# Editing a minibinder against a Mycolicibacterium PASTA domain-containing protein

The target is a PASTA domain-containing protein from an unclassified Mycolicibacterium.

Target sequence: MKFCAPFAASVLMAGGLLFAGPATAAGDDATETWTMPDVTGKTLAQAQSAIAGLSDDVTFRTVSTDMTGYARPQLSAPSWTVCATAPRPGGTITAKTTVIFGVVRLHSEPC

Starting minibinder: QKESILEFILEKFREFFKKNPGFARYYYIIYQTILKIFDQSDDENFEDILESAENLFYLFFTYFFRRRAYDDQD

The predicted pose of the binder on its target:
């Protein structure tokens, strides 16, 4: 006659289901990753919003840089167009990644 | 400590600027963008800052220099 499975195995299964809710963000086995959206052609404001929308829990670091080389500050995010990104569209983002937007002036500068 | 990390990063890329004088026009914006990256880091994690600087370099490199062996011009 076989012994029944120990009660501990049943408790483990029930406990696992209770913790399987959306709050398992801390349960990464290695490093949680996200996919870089394609924001090329969008405004810098739209690109920043797209990155912020990747996670409710992680605040991603972002910076922008003037692709013309003139080092103009991006003081108004809606006034700039994203021409290039790092990571590239489809690339991998982690919580430690700094997302870089290469931008030019909206309406007046082509990529 | 910030200045030492910045000097290390810029020295690592110094040989590239010497070999590509046309790229020198981007030295100042790359420098300023590295400062932005460093200023956003809460913990001054050197490895993460270095990775970001390398990504920045690659972004400008790929934007202005194509390197694929069978690059399809279309």
């Amino acid at each position: 006659m076989k012994f029944c499975a120990p009660f501990a195995a049943s408790v483990l299964m029930a406990g696992g289901l209770l913790f399987a809710g959306p709050a398992t963000a801390a349960g990464d086995d290695a490093t949680e990753t996200w996919t870089m959206p394609d924001v090329t052609g969008k405004t810098l404001a739209q690109a920043q919003s797209a990155i912020a929308g990747l996670s409710d829990d992680v605040t991603f670091r972002t910076v922008s840089t003037d692709m013309t080389g003139y080092a103009r500050p991006q003081l108004s995010a809606p006034s700039w167009t994203v021409c290039a990104t790092a990571p590239r569209p489809g690339g991998t983002i982690t919580a430690k990644t700094t997302v870089i937007f290469g931008v030019v002036r909206l309406h007046s500068e082509p990529c | 400590q910030k200045e030492s990390i910045l000097e290390f990063i810029l020295e690592k890329f110094r040989e590239f600027f010497k070999k590509n004088p046309g790229f020198a026009r981007y030295y100042y914006i790359i420098y300023q963008t590295i400062l932005k990256i460093f200023d956003q880091s809460d913990d001054e994690n050197f490895e993460d800052i270095l990775e970001s600087a390398e990504n920045l370099f690659y972004l400008f490199f790929t934007y202005f220099f194509r390197r694929r062996a069978y690059d399809d011009q279309d």

Every structure and binding outcome here is a computational prediction, not a measurement.

## Round 1: L59->M, F60->R

With L59->M and F60->R, both in the binder's helix 3, predicted affinity increases. M59 covers the same target patch as leucine did: M67, A84, T85, A86 and I100. F60 simply lay against the target's T65 and M67, whereas R60 keeps the M67 contact and hydrogen-bonds to T65 and the backbone of D66. Binder D42 also gains a salt bridge to target R61.

Arginine plausibly suits this partly polar surface because it offers both a long aliphatic stem and hydrogen-bond donors, though the edits cannot be credited separately. Both carry forward.

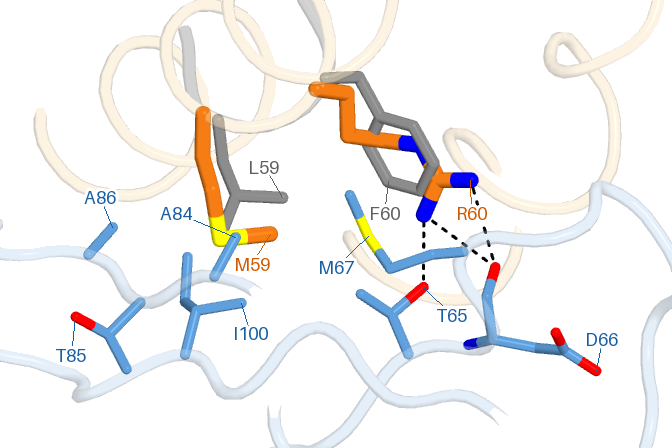
L59->M and F60->R beside target T65, D66, M67, A84, T85, A86 and I100, with old side chains gray, new ones orange and target residues blue. Throughout, dashed lines are the polar contacts of just the one model drawn; the discussion ignores those that don't recur across predictions.

## Round 2: I49->T, N55->G, R60->N

The helix 3 edits I49->T, N55->G and R60->N make the design rank far lower. No reliable binding pose emerges, so the new contacts are unknown. Previously, I49 had no lasting target contact and N55 only grazed target A86 and I100. Asparagine may be too short to reproduce R60's hydrogen bonds, and glycine may weaken the helix. All three are dropped.

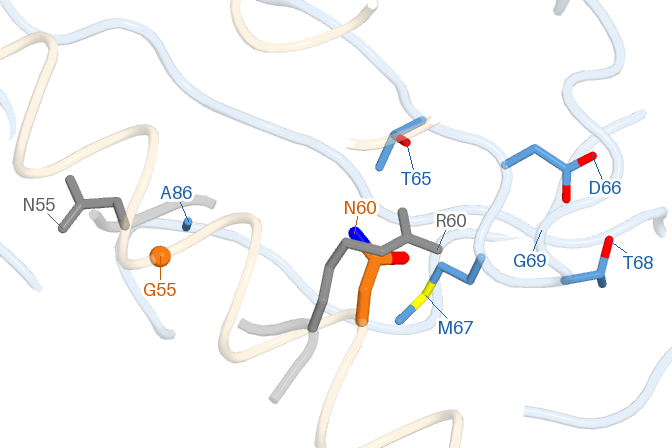
R60->N and N55->G near target T65, D66, M67 and A86.

## Round 3: Q32->D, N55->D

Predicted affinity falls sharply with Q32->D in helix 2 and N55->D in helix 3. Position 32 stays off the target, while D55 settles against target A86. The pose shifts, and binder Q40 and Y63 lose target V63 and C83, respectively. Putting a carboxylate against a nonpolar residue could be costly, but this pair does not isolate the cause. Neither edit is kept.

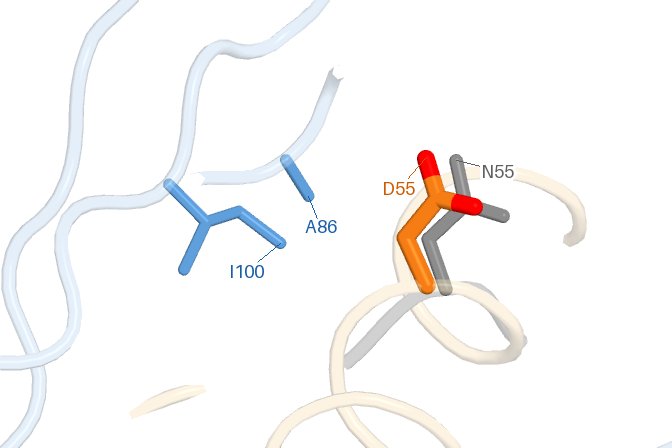
N55->D near target A86 and I100, with the old binder overlaid on the new pose.

## Round 4: D48->F, Y58->E, R60->Q

Together, D48->F, Y58->E and R60->Q in helix 3 are predicted to be neutral. F48 extends its contact from target K96 to T97 and T98, and E58 forms a salt bridge with target R88, which tyrosine only brushed. Q60 preserves the hydrogen bonds to target T65 and D66 but gives up M67. Binder Y63 and R67 also lose target C83 and C111, respectively. Gains and losses may cancel, and the best design so far stands.

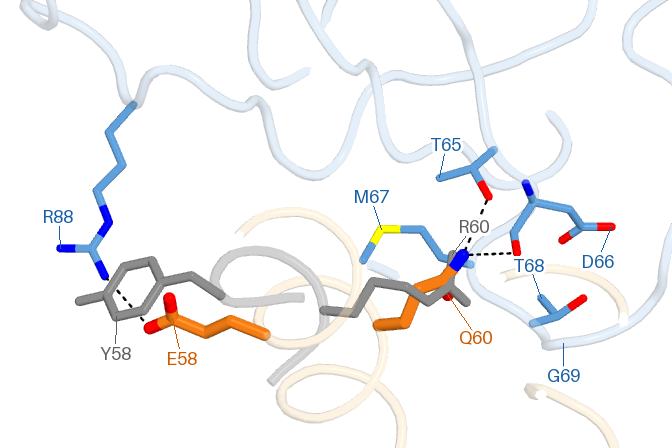
R60->Q and Y58->E with target T65, D66, M67 and R88.

## Round 5: I29->S

I29->S in helix 2 leaves predicted affinity about the same. Serine touches target A71 just as isoleucine did, although binder Q40 loses target V63. This loop contact apparently does not need a large hydrophobic side chain. The edit is not adopted in this round.

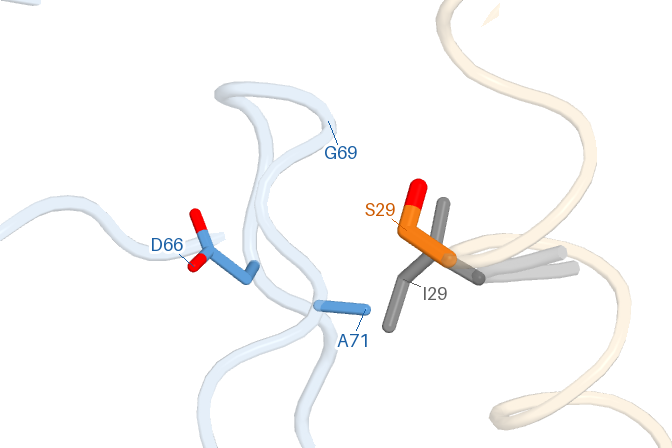
I29->S near target D66, G69 and A71, with the old binder superimposed on the new pose.

## Round 6: D43->S

D43->S, in the loop between binder helices 2 and 3, is predicted to be neutral. Neither side chain holds a contact with the target. Neighboring D42 loses its salt bridge to target R61, which suggests that this bridge contributes little. D43 stays.

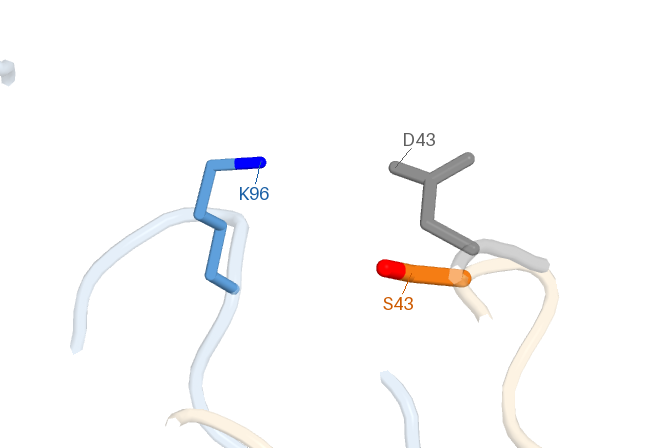
D43->S with target K96.

## Round 7: I29->S, E44->L, R67->K

Combining I29->S, E44->L and R67->K gives a design predicted to bind more tightly. S29 still meets target A71, and K67 in helix 3 preserves arginine's hydrogen bond to the backbone of target C111. The clearest change is in the binder loop: E44 had no regular partner, but L44 rests against target R61 and K96, probably using their aliphatic stems. Binder S52 also gains a hydrogen bond to target T98, while Q40 loses target V63.

Since I29->S alone was neutral, L44 is a plausible source of the gain, but it is not isolated. All three edits carry forward.

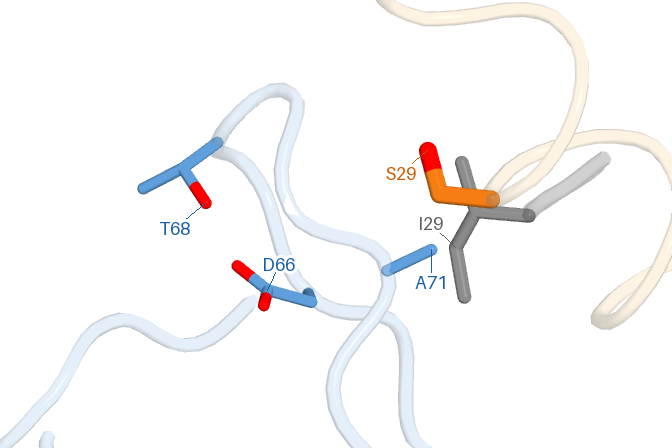
I29->S near target D66, T68 and A71, with the old binder laid over the new pose.

## Round 8: N55->D

On its own, N55->D ranks about level with the best design so far. The pose shifts, but aspartate only skims target A86 and I100, as asparagine did. The large drop in round 3 may therefore have depended on Q32->D or on the earlier background. N55 is retained.

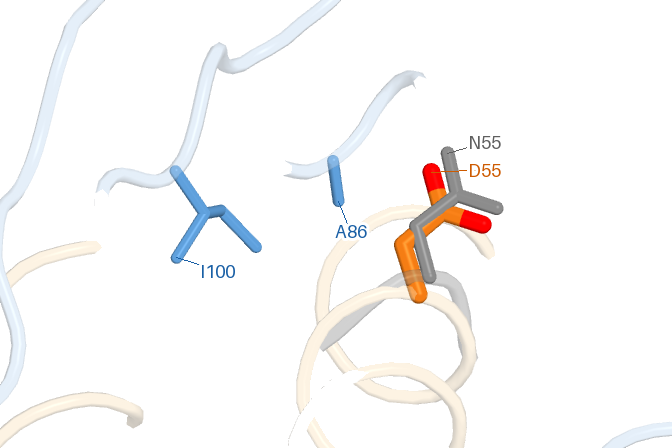
N55->D beside target A86 and I100.

## Round 9: R25->N, E51->F

Predicted affinity hardly moves with R25->N in helix 2 and E51->F in helix 3. Both residues at position 25 just reach target G69. E51 lay against target F19, but phenylalanine finds no stable partner, so the added hydrophobic surface seems to go unused. Neither edit is kept.

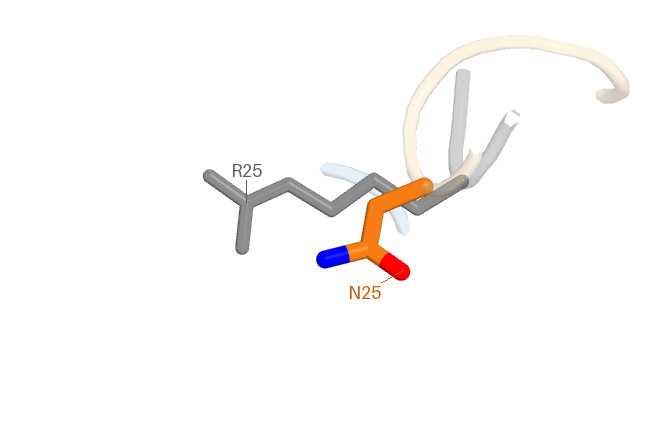
R25->N, with no target residue close enough to draw.

## Round 10: K36->M, I37->L

The helix 2 pair K36->M and I37->L is predicted to be neutral. K36 contacted target V63 and hydrogen-bonded to Q74 and the S64 backbone. Methionine cannot donate those bonds and only grazes V63 and S64. Meanwhile, L37 sits more firmly than isoleucine against target V63, T98 and I100, and in the shifted pose binder R60 gains a bond to the target's M67 backbone. These gains may offset the lost bonds, and the pair is set aside.

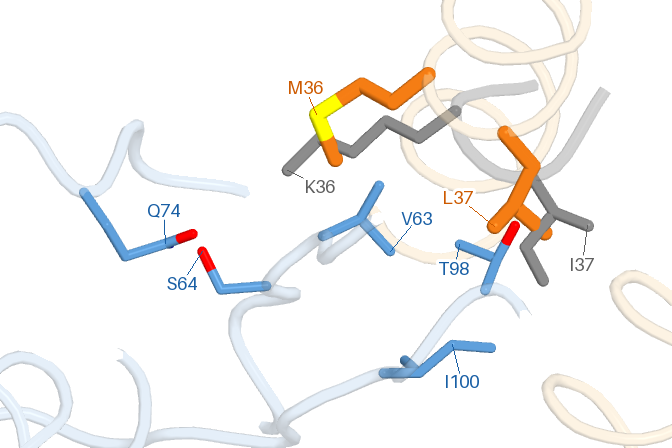
I37->L and K36->M among target V63, S64, Q74, T98 and I100.

## Round 11: L50->I, F61->D

With L50->I and F61->D in helix 3, the design is predicted to bind much more weakly. Position 50 stays clear of the target either way. F61 lay against target F7, a contact aspartate loses. Binder S52 and Y63 also lose target T98 and C83, respectively, despite new contacts elsewhere. Replacing an aromatic ring with a short, charged group that favors helices less is the likelier culprit, though it is not tested alone. Both edits are dropped.

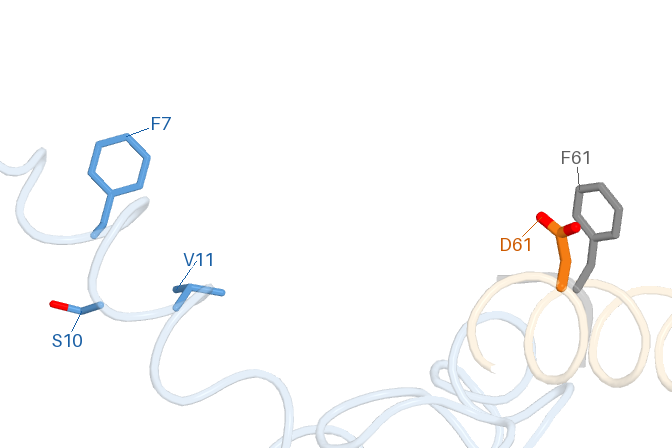
F61->D near target F7, S10 and V11.

## Round 12: F16->T, E54->L

F16->T in helix 1 and E54->L in helix 3 produce no real change in predicted affinity. Position 16 remains off the interface, and L54 loses glutamate's faint contact with target V11. Elsewhere, binder L56 gains target T65, while binder R66 approaches the similarly charged target R88. Neither edited position appears to supply much binding, and neither edit is kept.

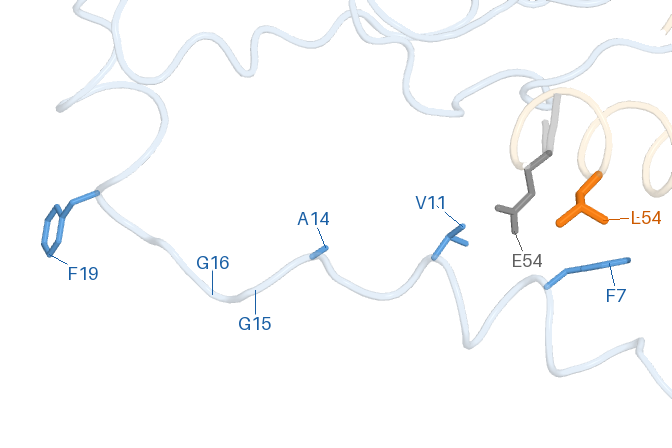
E54->L near target F7, V11, A14 and F19.

## Round 13: Q40->A

Q40->A, at the end of helix 2, is predicted to be neutral. The pose shifts and the hydrogen bond to the target's T62 backbone disappears. The bond to target R61 survives because it uses the binder's own backbone. The glutamine side chain thus looks dispensable, but removing it gains nothing, so Q40 stays.

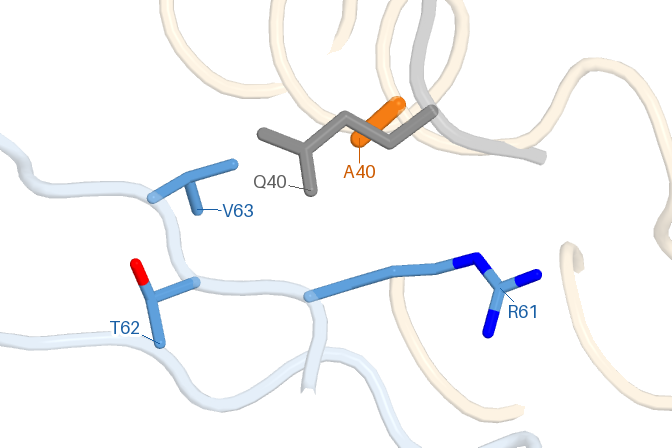
Q40->A beside target R61, T62 and V63.

## Round 14: N55->W

Predicted affinity decreases steeply with N55->W. Where asparagine lightly touched target A86 and I100, tryptophan presses against A86 and R88, and the pose shifts. Some contacts form elsewhere, but binder K36 loses target V63 and its bond to Q74, and binder L44 loses target R61. Since the similarly sized aspartate was tolerated alone, the likely problem is bulk displacing the binder. The edit is discarded.

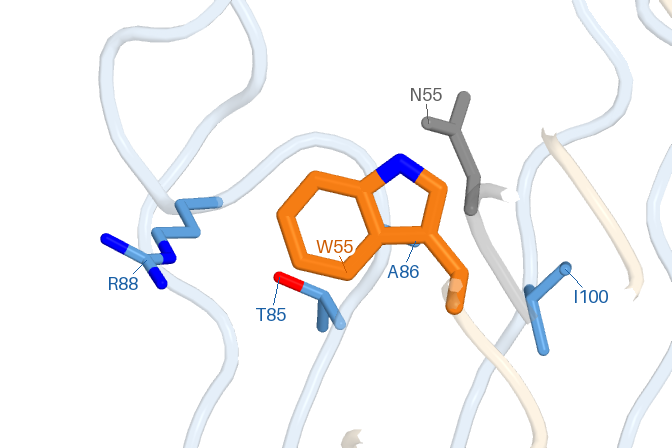
N55->W with target T85, A86, R88 and I100.

## Round 15: Q32->D

Q32->D alone leaves the ranking essentially unchanged. Aspartate rests against target A71, which glutamine only brushed. Each edit from round 3 is therefore tolerated singly in this background, so that earlier drop may reflect their combination or the older sequence. Q32 remains.

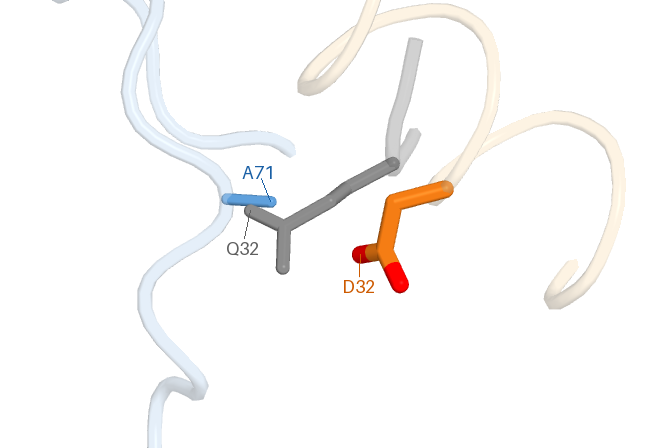
Q32->D beside target A71.

## Round 16: F38->L

F38->L in helix 2 is predicted to be beneficial. Neither residue makes a persistent target contact, but binder R60 gains a hydrogen bond to the backbone of target M67. That bond also appeared in round 10 without a net gain, so the contacts do not fully explain the result. Leucine may subtly change how the binder's helices fit together. The edit carries forward.

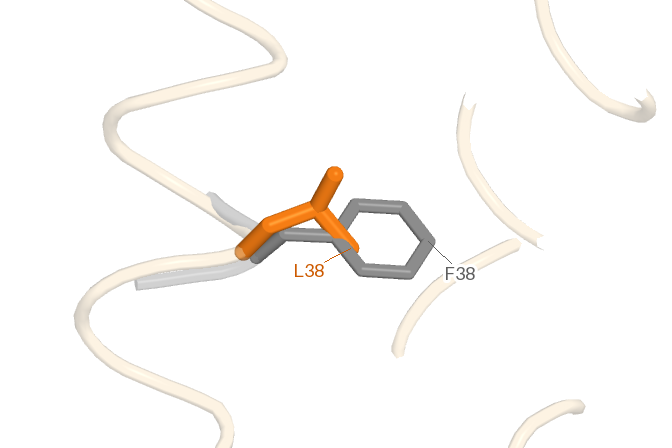
F38->L, with no target residue near enough to show.

## Round 17: S41->T, L56->Y, R66->K

Predicted affinity is lower with S41->T in the loop plus L56->Y and R66->K in helix 3. T41 newly grazes target R61 and T98, and position 66 stays out of contact. L56 touched target T65 and I100, but tyrosine keeps only I100. Binder I37 slides from target V63 to T98 and I100, and binder K36 and S52 lose their bonds to target Q74 and T98. The larger ring may fit poorly against these strands, although the cause is not isolated. None of the edits is kept.

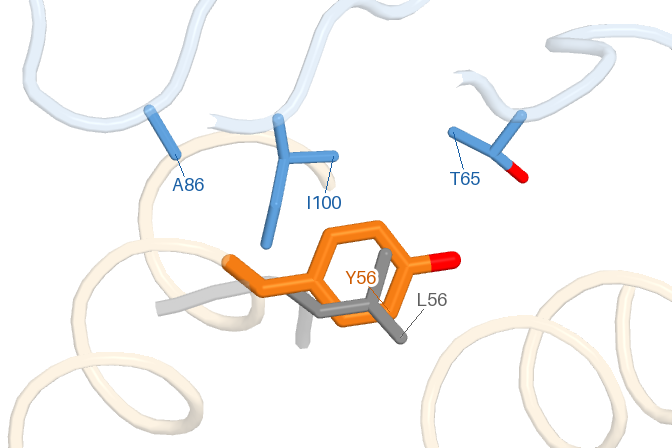
L56->Y near target T65, A86 and I100.

## Round 18: R25->K

R25->K is predicted to be neutral. Lysine keeps the positive charge and the same marginal contact with target G69. Together with round 9, this suggests a permissive position at the edge of the interface. R25 stays.

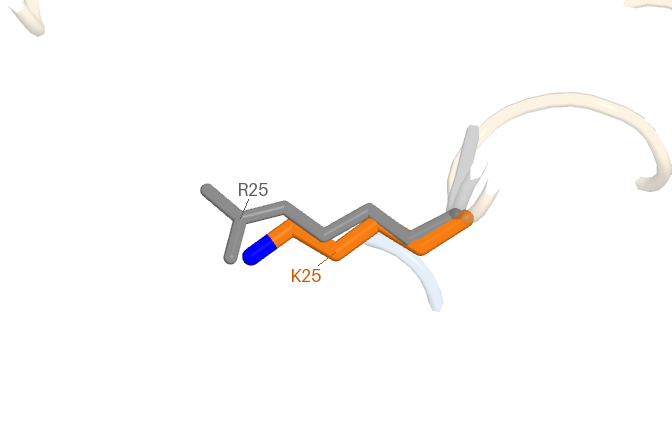
R25->K with the old binder overlaid on the new pose and no target residue close enough to draw.

## Round 19: L44->F, R60->K, K67->F

The design carrying L44->F, R60->K and K67->F ranks far lower. F44 loses leucine's contacts with target R61 and K96. K60 still bonds to target T65 and D66 but no longer engages M67. F67 lies against target P110 and C111 but cannot make lysine's hydrogen bond. Binder S52 and Y63 also lose target T98 and C83, respectively. Q60 lost M67 in a neutral round, so the drop may well reflect several losses together. All three edits are dropped.

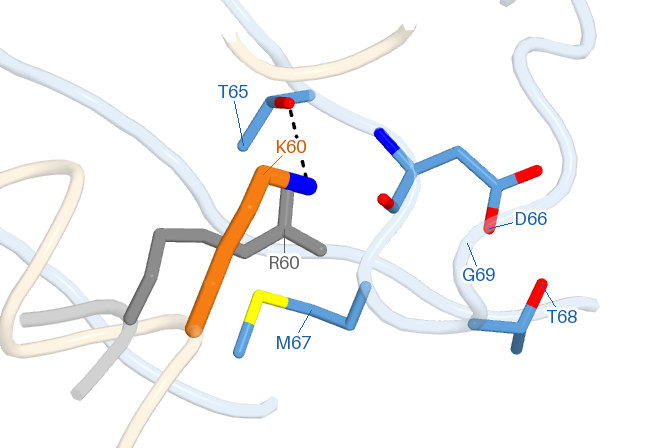
R60->K with target T65, D66, M67, T68 and G69.

## The overall best design

The design from round 16 is the overall best, carrying I29->S, F38->L, E44->L, L59->M, F60->R and R67->K. It ranks far higher than the start, and its interface is predicted with confidence.

Final sequence: QKESILEFILEKFREFFKKNPGFARYYYSIYQTILKILDQSDDLNFEDILESAENLFYMRFTYFFRKRAYDDQD

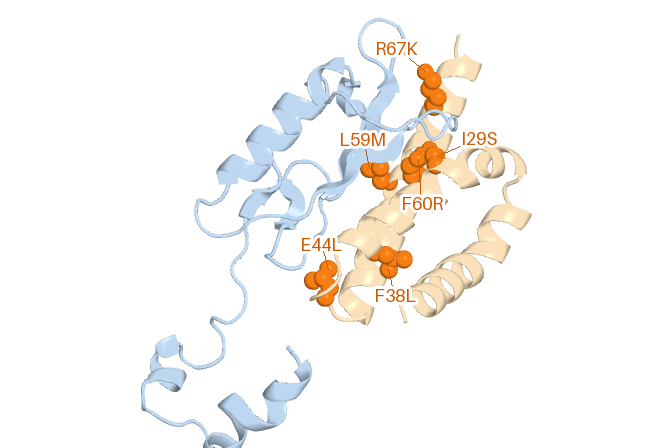
The whole final complex, with the target pale blue, the binder pale orange and side chains that differ from the start as orange spheres.

## What this target wants from a binder

The predictions favor hydrophobic contact across the target's strands, bordered by hydrogen bonds. In helix 3, binder M59 covers target M67, A84 through A86 and I100, L56 meets T65 and I100, and Y63 meets M67 and C83. Position 60 appears to suit a long donor: arginine bonds to target T65 and the D66 and M67 backbones while also lying against M67. Binder S52 and K67 add bonds to target T98 and C111.

In helix 2, binder T33, K36 and Q40 bond along the target's T62 to T65 strand, and I37 touches V63. The side-chain bonds at positions 36 and 40 look replaceable, and positions 25, 29 and 32 tolerate the polar substitutions tried. Leucine is favored at loop position 44, against target R61 and K96, and at position 38, which seems to act indirectly.

The clearest thing to avoid is bulk at position 55, where tryptophan sharply lowers predicted affinity. Grouped edits also caution against glycine at 55, tyrosine at 56, asparagine or lysine at 60, aspartate at 61, phenylalanine at 44 or 67, and paired aspartates at 32 and 55. Overall, the predictions favor side chains that fit this face without dislodging neighboring contacts.